# Varying a minibinder against endoribonuclease YoeB

The target is endoribonuclease YoeB from the Terrabacteria group.

Target sequence: MKLVWHPDARDEYVGWQSGDRKVLKRINTLIRDIQRGDGGGIGKPELIEGDLSGWASRRITDEHRLVYRVTDSRGQIEILSCRHHYGDR

Starting binder sequence: MSEIEKIIVEFYRTAGEVARKAKSAEHKFELQAFLELFEYVKEKLAGDPEKAQKWGEAELKNMKRNLEEVEEENQ

Predicted starting complex, target first:
Amino acid sequence: MKLVWHPDARDEYVGWQSGDRKVLKRINTLIRDIQRGDGGGIGKPELIEGDLSGWASRRITDEHRLVYRVTDSRGQIEILSCRHHYGDR
Amino acid sequence: MSEIEKIIVEFYRTAGEVARKAKSAEHKFELQAFLELFEYVKEKLAGDPEKAQKWGEAELKNMKRNLEEVEEENQ
């Protein structure tokens, strides 16, 4: 499946490349798990409610979440963010 | 050759080494992600040579670290 990066998410991912590489590798592991599409994945997948309804999250760390959406008909995984907790800013 | 052109050449040369040496699906995924993000950065920073050079140097360092990790796992 193809990755589509929201601009903010790309900037955040680039930041992790130069920052805490353990976080970077965790993000990569989560994305690979999403690409496998096996269901019940690592990082406590949750559907998001409210303004981000239709998006899902997986836990990177206590402070950070991977927010994403899978569109199977287009073969796409959209990455909305990979820093901070959605809603906590 | 300009400094940014030298960085780009070395980045892809280093990425080529990662491609030849990476055995795991995890390292192959990481290589592909780094390549895609590098293309995005080159496009975003076109027309600003100082930012492009500084950012390109950081990306080259990251790709060299990726190569080191692949080489360590192969031992």

Every structure here is a computed model, and every binding outcome is a prediction rather than a measurement.

## Round 1: F34L

The binder's F34, on helix 2, rests against target Q17 and L24. With leucine in its place, predicted affinity falls, and the variant has no reliable pose. In this setting, the smaller side chain may give up packing that the ring supplies. The starting design remains the parent, the best design so far and the basis for the next replacement.

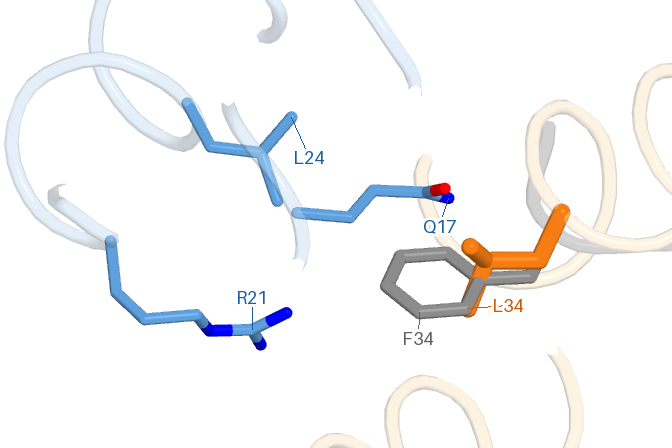
F34L beside target Q17, R21 and L24, with the old side chain in gray, the new one in orange and target residues in blue. These views use one predicted model apiece and draw its polar contacts as dashes; the text counts only contacts that most of the models share.

## Round 2: N66Q

On binder helix 3, N66 only grazes target R21. Glutamine keeps the amide and adds a carbon. The modelled interface deteriorates, leaving the binder's placement uncertain. So faint an original contact does not explain the loss.

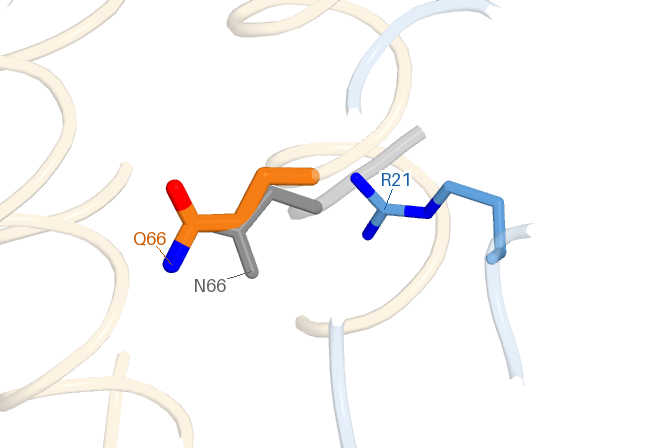
N66Q next to target R21.

## Round 3: L37Y

Tyrosine replaces the binder's L37, which lies on helix 2 against target R10 and Y13. Predicted affinity falls. No dependable pose emerges, but a plausible reading is that a long, rigid ring with a polar tip fits poorly in the space leucine occupies.

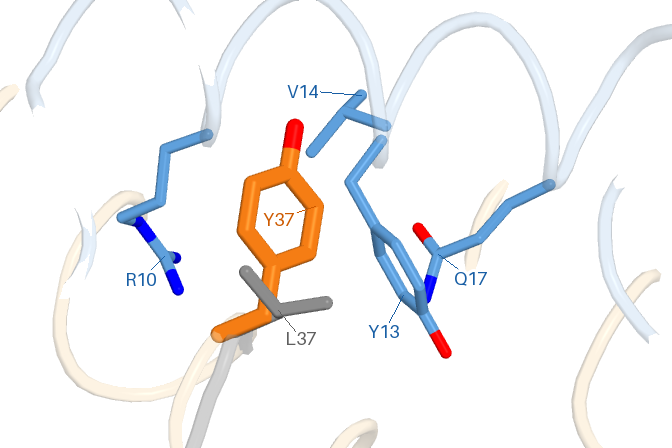
L37Y laid onto the parent's pose, with target R10, Y13, V14 and Q17.

## Round 4: R65Y

R65, on binder helix 3, leans against target R21, bringing two positive charges close together. A neutral tyrosine takes its place, and the modelled interface deteriorates. The new contacts cannot be assigned with confidence. Removing the charge is apparently not enough, perhaps because the bulky ring is awkward here.

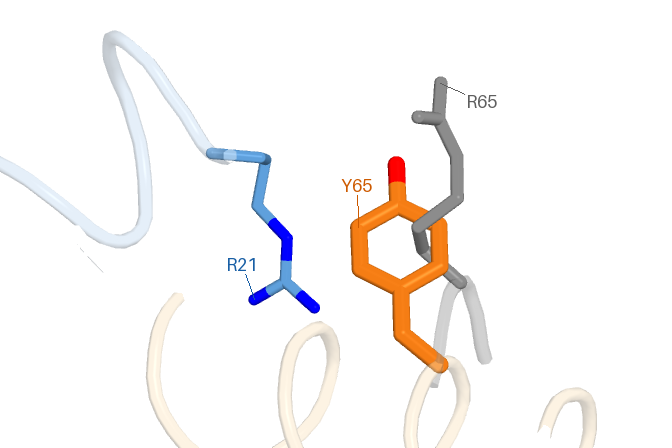
R65Y alongside target R21.

## Round 5: E26D

The binder's E26, on helix 2, lies against target R32 and forms a salt bridge with it. Shortening it to aspartate leaves predicted affinity about the same.

D26 keeps the salt bridge but loses the packing, and binder N62 drops its hydrogen bond to target S18. Side-chain length seems to matter little while the charge is kept. The parent retains E26.

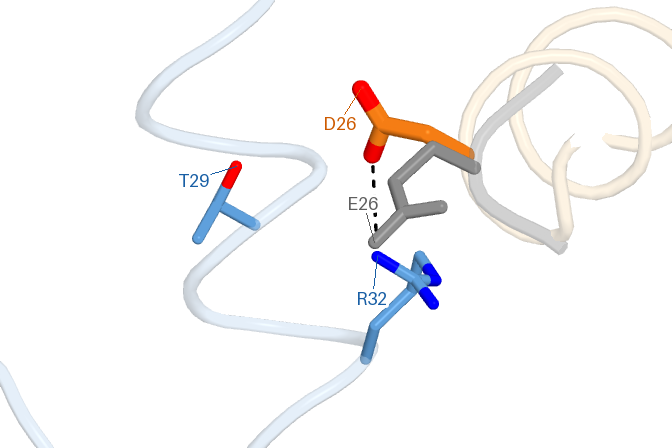
E26D with target T29 and R32.

## Round 6: A33H

A33, on binder helix 2, makes only glancing contact with target Y13. When histidine replaces it, predicted affinity falls. The model cannot place this variant reliably. Alanine's light contact may reflect a tight space, with room for a methyl group but not a ring.

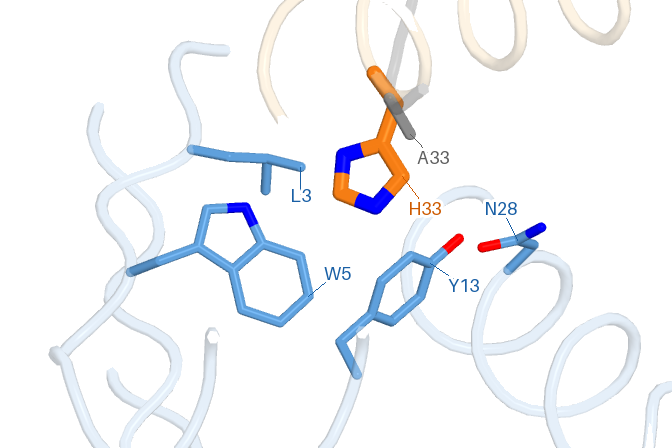
A33H among target L3, W5, Y13 and N28.

## Round 7: F29Q

From helix 2, the binder's F29 nestles among target L3, N28, I31, R32 and Q35. The replacement is glutamine, and the modelled interface deteriorates, with no trustworthy pose to inspect. A flexible, polar amide is probably a poor substitute for a ring that covers both hydrophobic side chains and the carbon stems of polar ones.

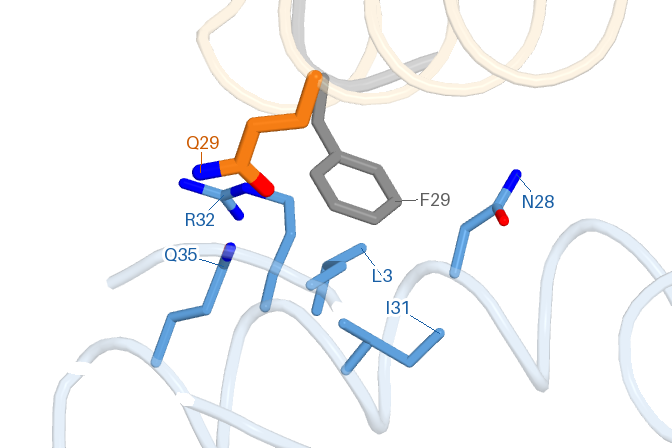
F29Q laid onto the parent's pose, with target L3, N28, I31, R32 and Q35.

## Round 8: E59S

E59, on binder helix 3, brushes target V14 and Q17. Predicted affinity falls when it becomes serine. The variant's contacts are uncertain, though a small polar side chain would presumably offer this patch even less surface than glutamate does. The starting design is still the parent.

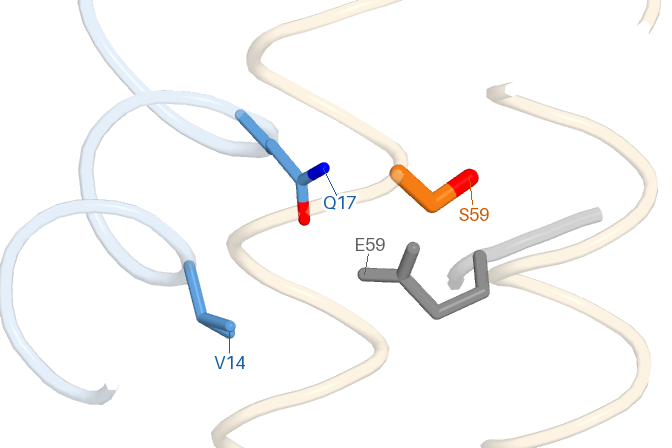
E59S laid onto the parent's pose, near target V14 and Q17.

## Round 9: E59I

The same binder glutamate, with its faint contacts to target V14 and Q17, now becomes isoleucine. The modelled interface improves.

I59 settles against target Q17, as do binder L37 and A58, while binder Y40 gains packing with target V14. In exchange, binder N62 loses its packing with Q17 and its hydrogen bond to target S18. Set beside the serine result, this suggests that the gain comes from nonpolar bulk rather than simply from removing a charge. E59I is carried forward.

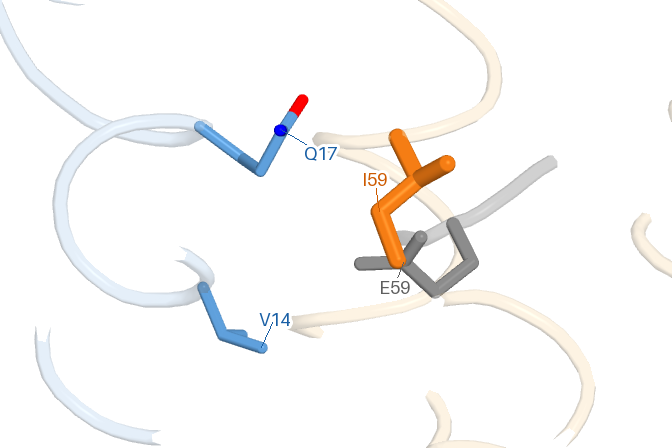
E59I beside target V14 and Q17.

## Round 10: E69K

The binder's E69, on helix 3, forms salt bridges with target R21 and K25. Lysine reverses its charge. Predicted affinity falls steeply, and no convincing pose remains. The likely cause is that attraction to these basic target residues turns into repulsion.

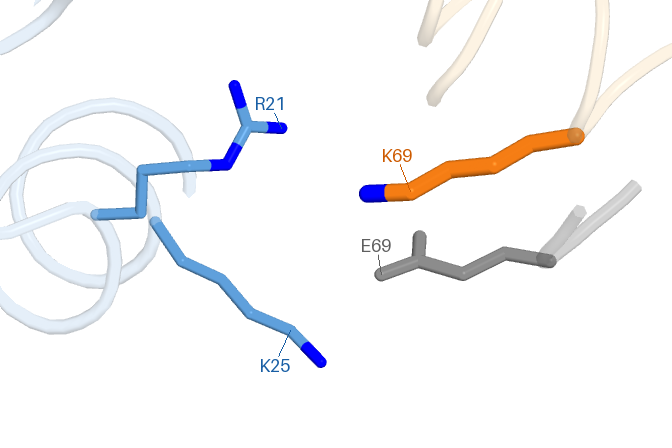
E69K with target R21 and K25.

## Round 11: R65L

Binder R65 still lies against the like-charged target R21, and this time leucine replaces it. Predicted affinity rises.

L65 keeps the packing against R21, and the neighbouring binder residue N66 gains a hydrogen bond to target K25. Leucine probably relieves the repulsion while fitting along arginine's carbon stem more comfortably than tyrosine can. The parent now carries E59I and R65L.

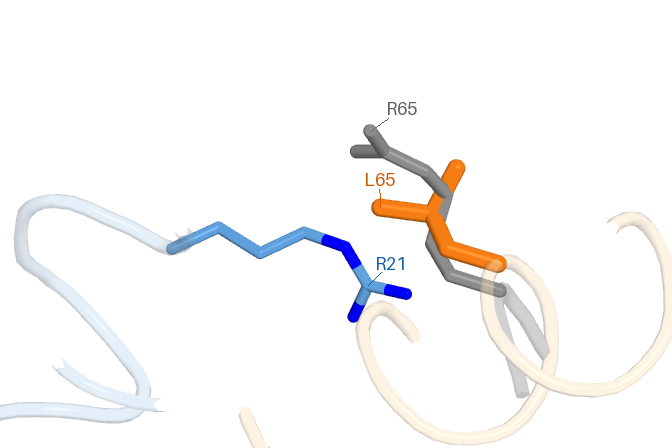
R65L next to target R21.

## Round 12: L65E

Glutamate replaces the binder's new L65, putting a negative charge where leucine meets target R21. The modelled interface deteriorates sharply.

A salt bridge might look plausible, but there is no reliable pose to support one. The position may need nonpolar contact more than charge pairing, and another acid one turn from binder E69 could also be unfavorable. L65 stays.

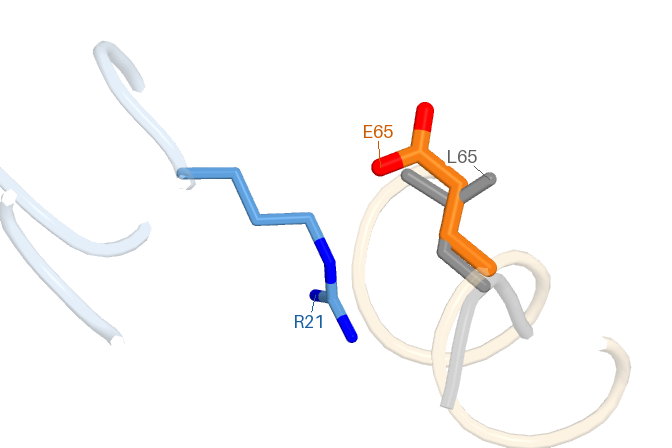
L65E alongside target R21.

## Round 13: N62S

In the current parent, N62 on binder helix 3 hydrogen-bonds to the side chain and backbone of target Q17. It also bonds to target R21, through both its own side chain and its backbone, and touches target L24. With serine here, predicted affinity falls.

S62 bonds to and packs against Q17 but no longer engages R21 or L24. Binder W55 gains contact with target R10 and D11, while binder F29, E30 and L37 lose packing with target Q35, N28 and Q17, respectively. Serine's short hydroxyl probably cannot reproduce the network that the amide supports.

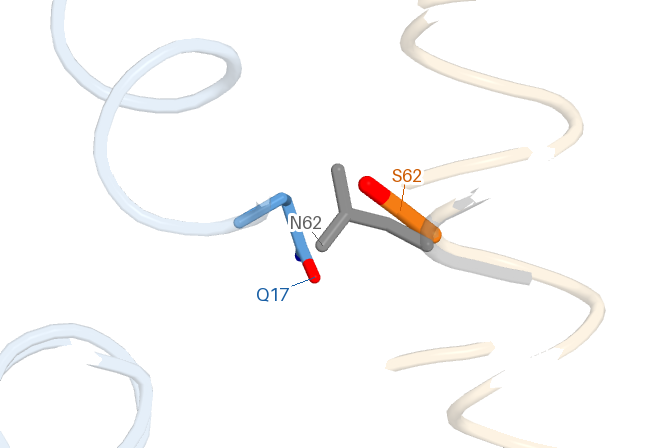
N62S near target Q17, with the parent laid onto the new pose.

## Round 14: L37V

Binder L37 now rests against target Y13, V14 and Q17. Valine trims it by a carbon, and the modelled interface deteriorates.

V37 touches the same target residues. Elsewhere, binder F34 and V41 gain packing with target L24 and V14, and binder K44 gains a salt bridge to target D11. However, binder A58 loses its packing with Q17, and binder N62 loses a hydrogen bond to Q17 and its contact with L24. These mixed changes do not settle the cause, though valine's shorter reach and weaker preference for helices may contribute.

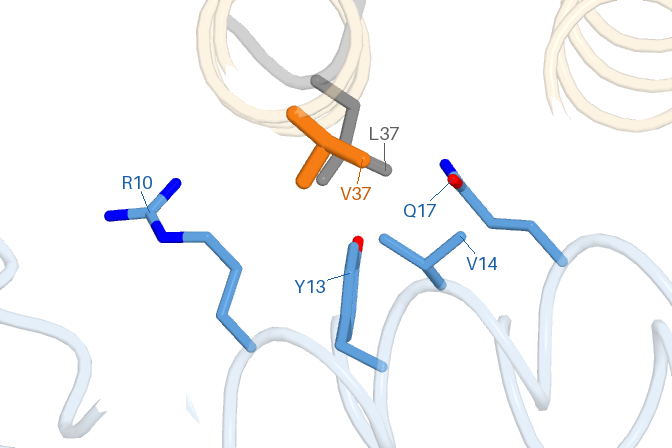
L37V among target R10, Y13, V14 and Q17.

## Round 15: F29Q

Glutamine again replaces binder F29, now in the parent carrying I59 and L65, where the ring still contacts target L3, N28, I31, R32 and Q35. Predicted affinity falls a long way, and the binder cannot be placed with confidence. The changes on helix 3 apparently do not make this aromatic packing dispensable.

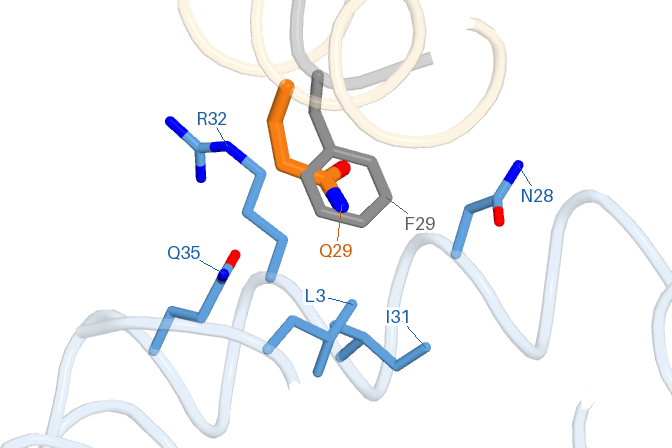
F29Q with target L3, N28, I31, R32 and Q35.

## Round 16: F34L

In this parent, binder F34 only skims target Q17 and no longer packs against target L24. Leucine replaces it, as in round 1. The modelled interface improves greatly.

L34 itself still hardly reaches Q17, and the changes lie around it. Binder A33 and V41 gain packing with target Y13 and V14, respectively. Binder E30 switches its salt bridge from target K25 to R21 and loses contact with target N28, while binder F29 lets go of target Q35.

The smaller side chain may let helix 2 settle differently against the target. That could pay off here, where the ring contributes little, yet cost packing in the starting design. F34L is carried forward.

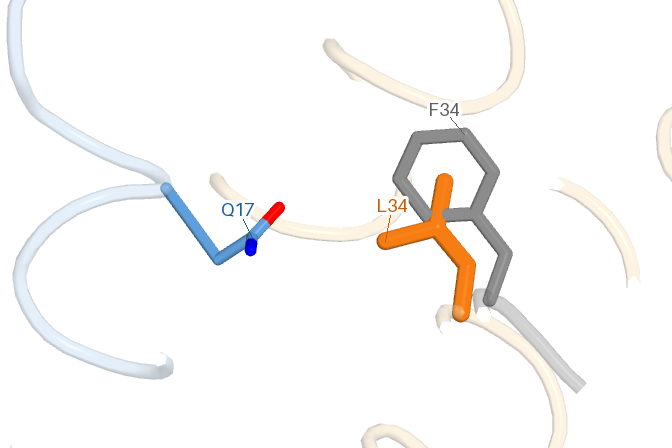
F34L beside target Q17.

## Round 17: E69D

Aspartate shortens binder E69, the salt-bridge partner of target R21 and K25, without changing its charge. Predicted affinity falls.

D69 keeps both partners, but the surrounding network shifts. Binder E30 moves from R21 back to K25, binder E26 loses its salt bridge to K25, and binder N62 loses contact with target L24. Binder N66 gains a hydrogen bond to R21. The shorter acid may draw the target's basic side chains into positions less suited to their other partners. The parent keeps E69.

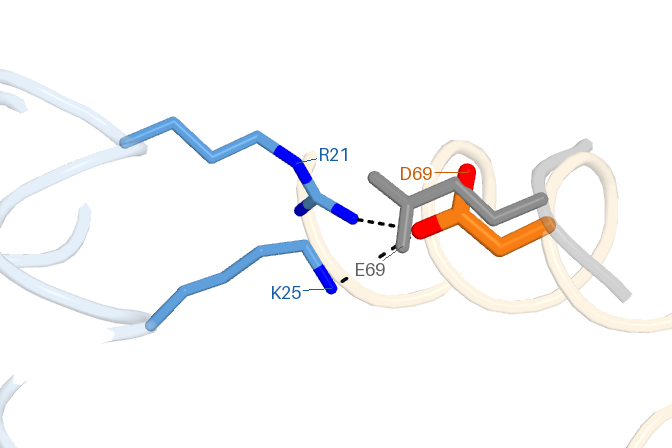
E69D with target R21 and K25.

## The resulting design

The best design of the series comes from round 16 and carries F34L, E59I and R65L. Its predicted affinity is far above that of the starting design, and its interface is modelled with confidence.

Final binder sequence: MSEIEKIIVEFYRTAGEVARKAKSAEHKFELQALLELFEYVKEKLAGDPEKAQKWGEAILKNMKLNLEEVEEENQ

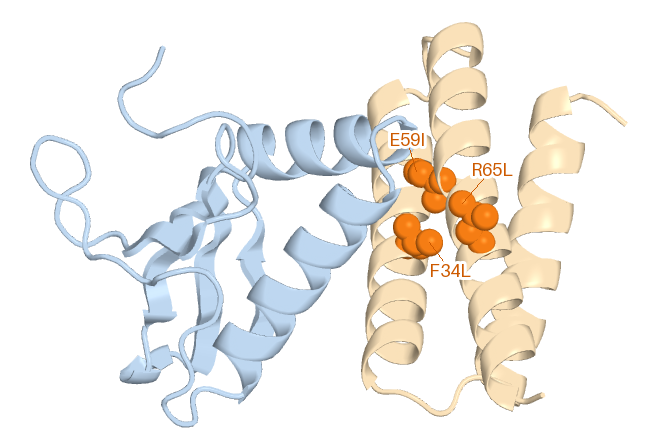
The whole final complex, with the target in pale blue, the binder in pale orange and the side chains that differ from the start as orange spheres.

## What YoeB wants from a binder

On binder helix 2, the predictions favor closely fitted hydrophobic side chains. These include phenylalanine at 29 against target L3, N28, I31 and R32, alanine at 33 against target Y13, and leucine at 37 against target R10, Y13, V14 and Q17. Leucine is preferred at 34 with I59 and L65 present but not in the starting design, so that choice depends on its surroundings.

On helix 3, they favor aliphatic side chains at 59 and 65, against target Q17 and R21, with asparagine at 62 hydrogen-bonding to those same residues. Even polar target residues can offer useful surfaces for nonpolar packing.

The favored charges complement the target's. Binder E69 pairs with target R21 and K25, supported by binder E30 and E26, while binder K44 meets target D11. Aspartate is tolerated at binder position 26 in the starting design, but glutamate's reach is preferred at 69.

The predictions argue against glutamine at binder positions 29 and 66, bulky rings at 33, 37 and 65, valine at 37, and serine at 59 or 62. They argue especially strongly against a positive charge at 69 or an acid in place of the leucine at 65.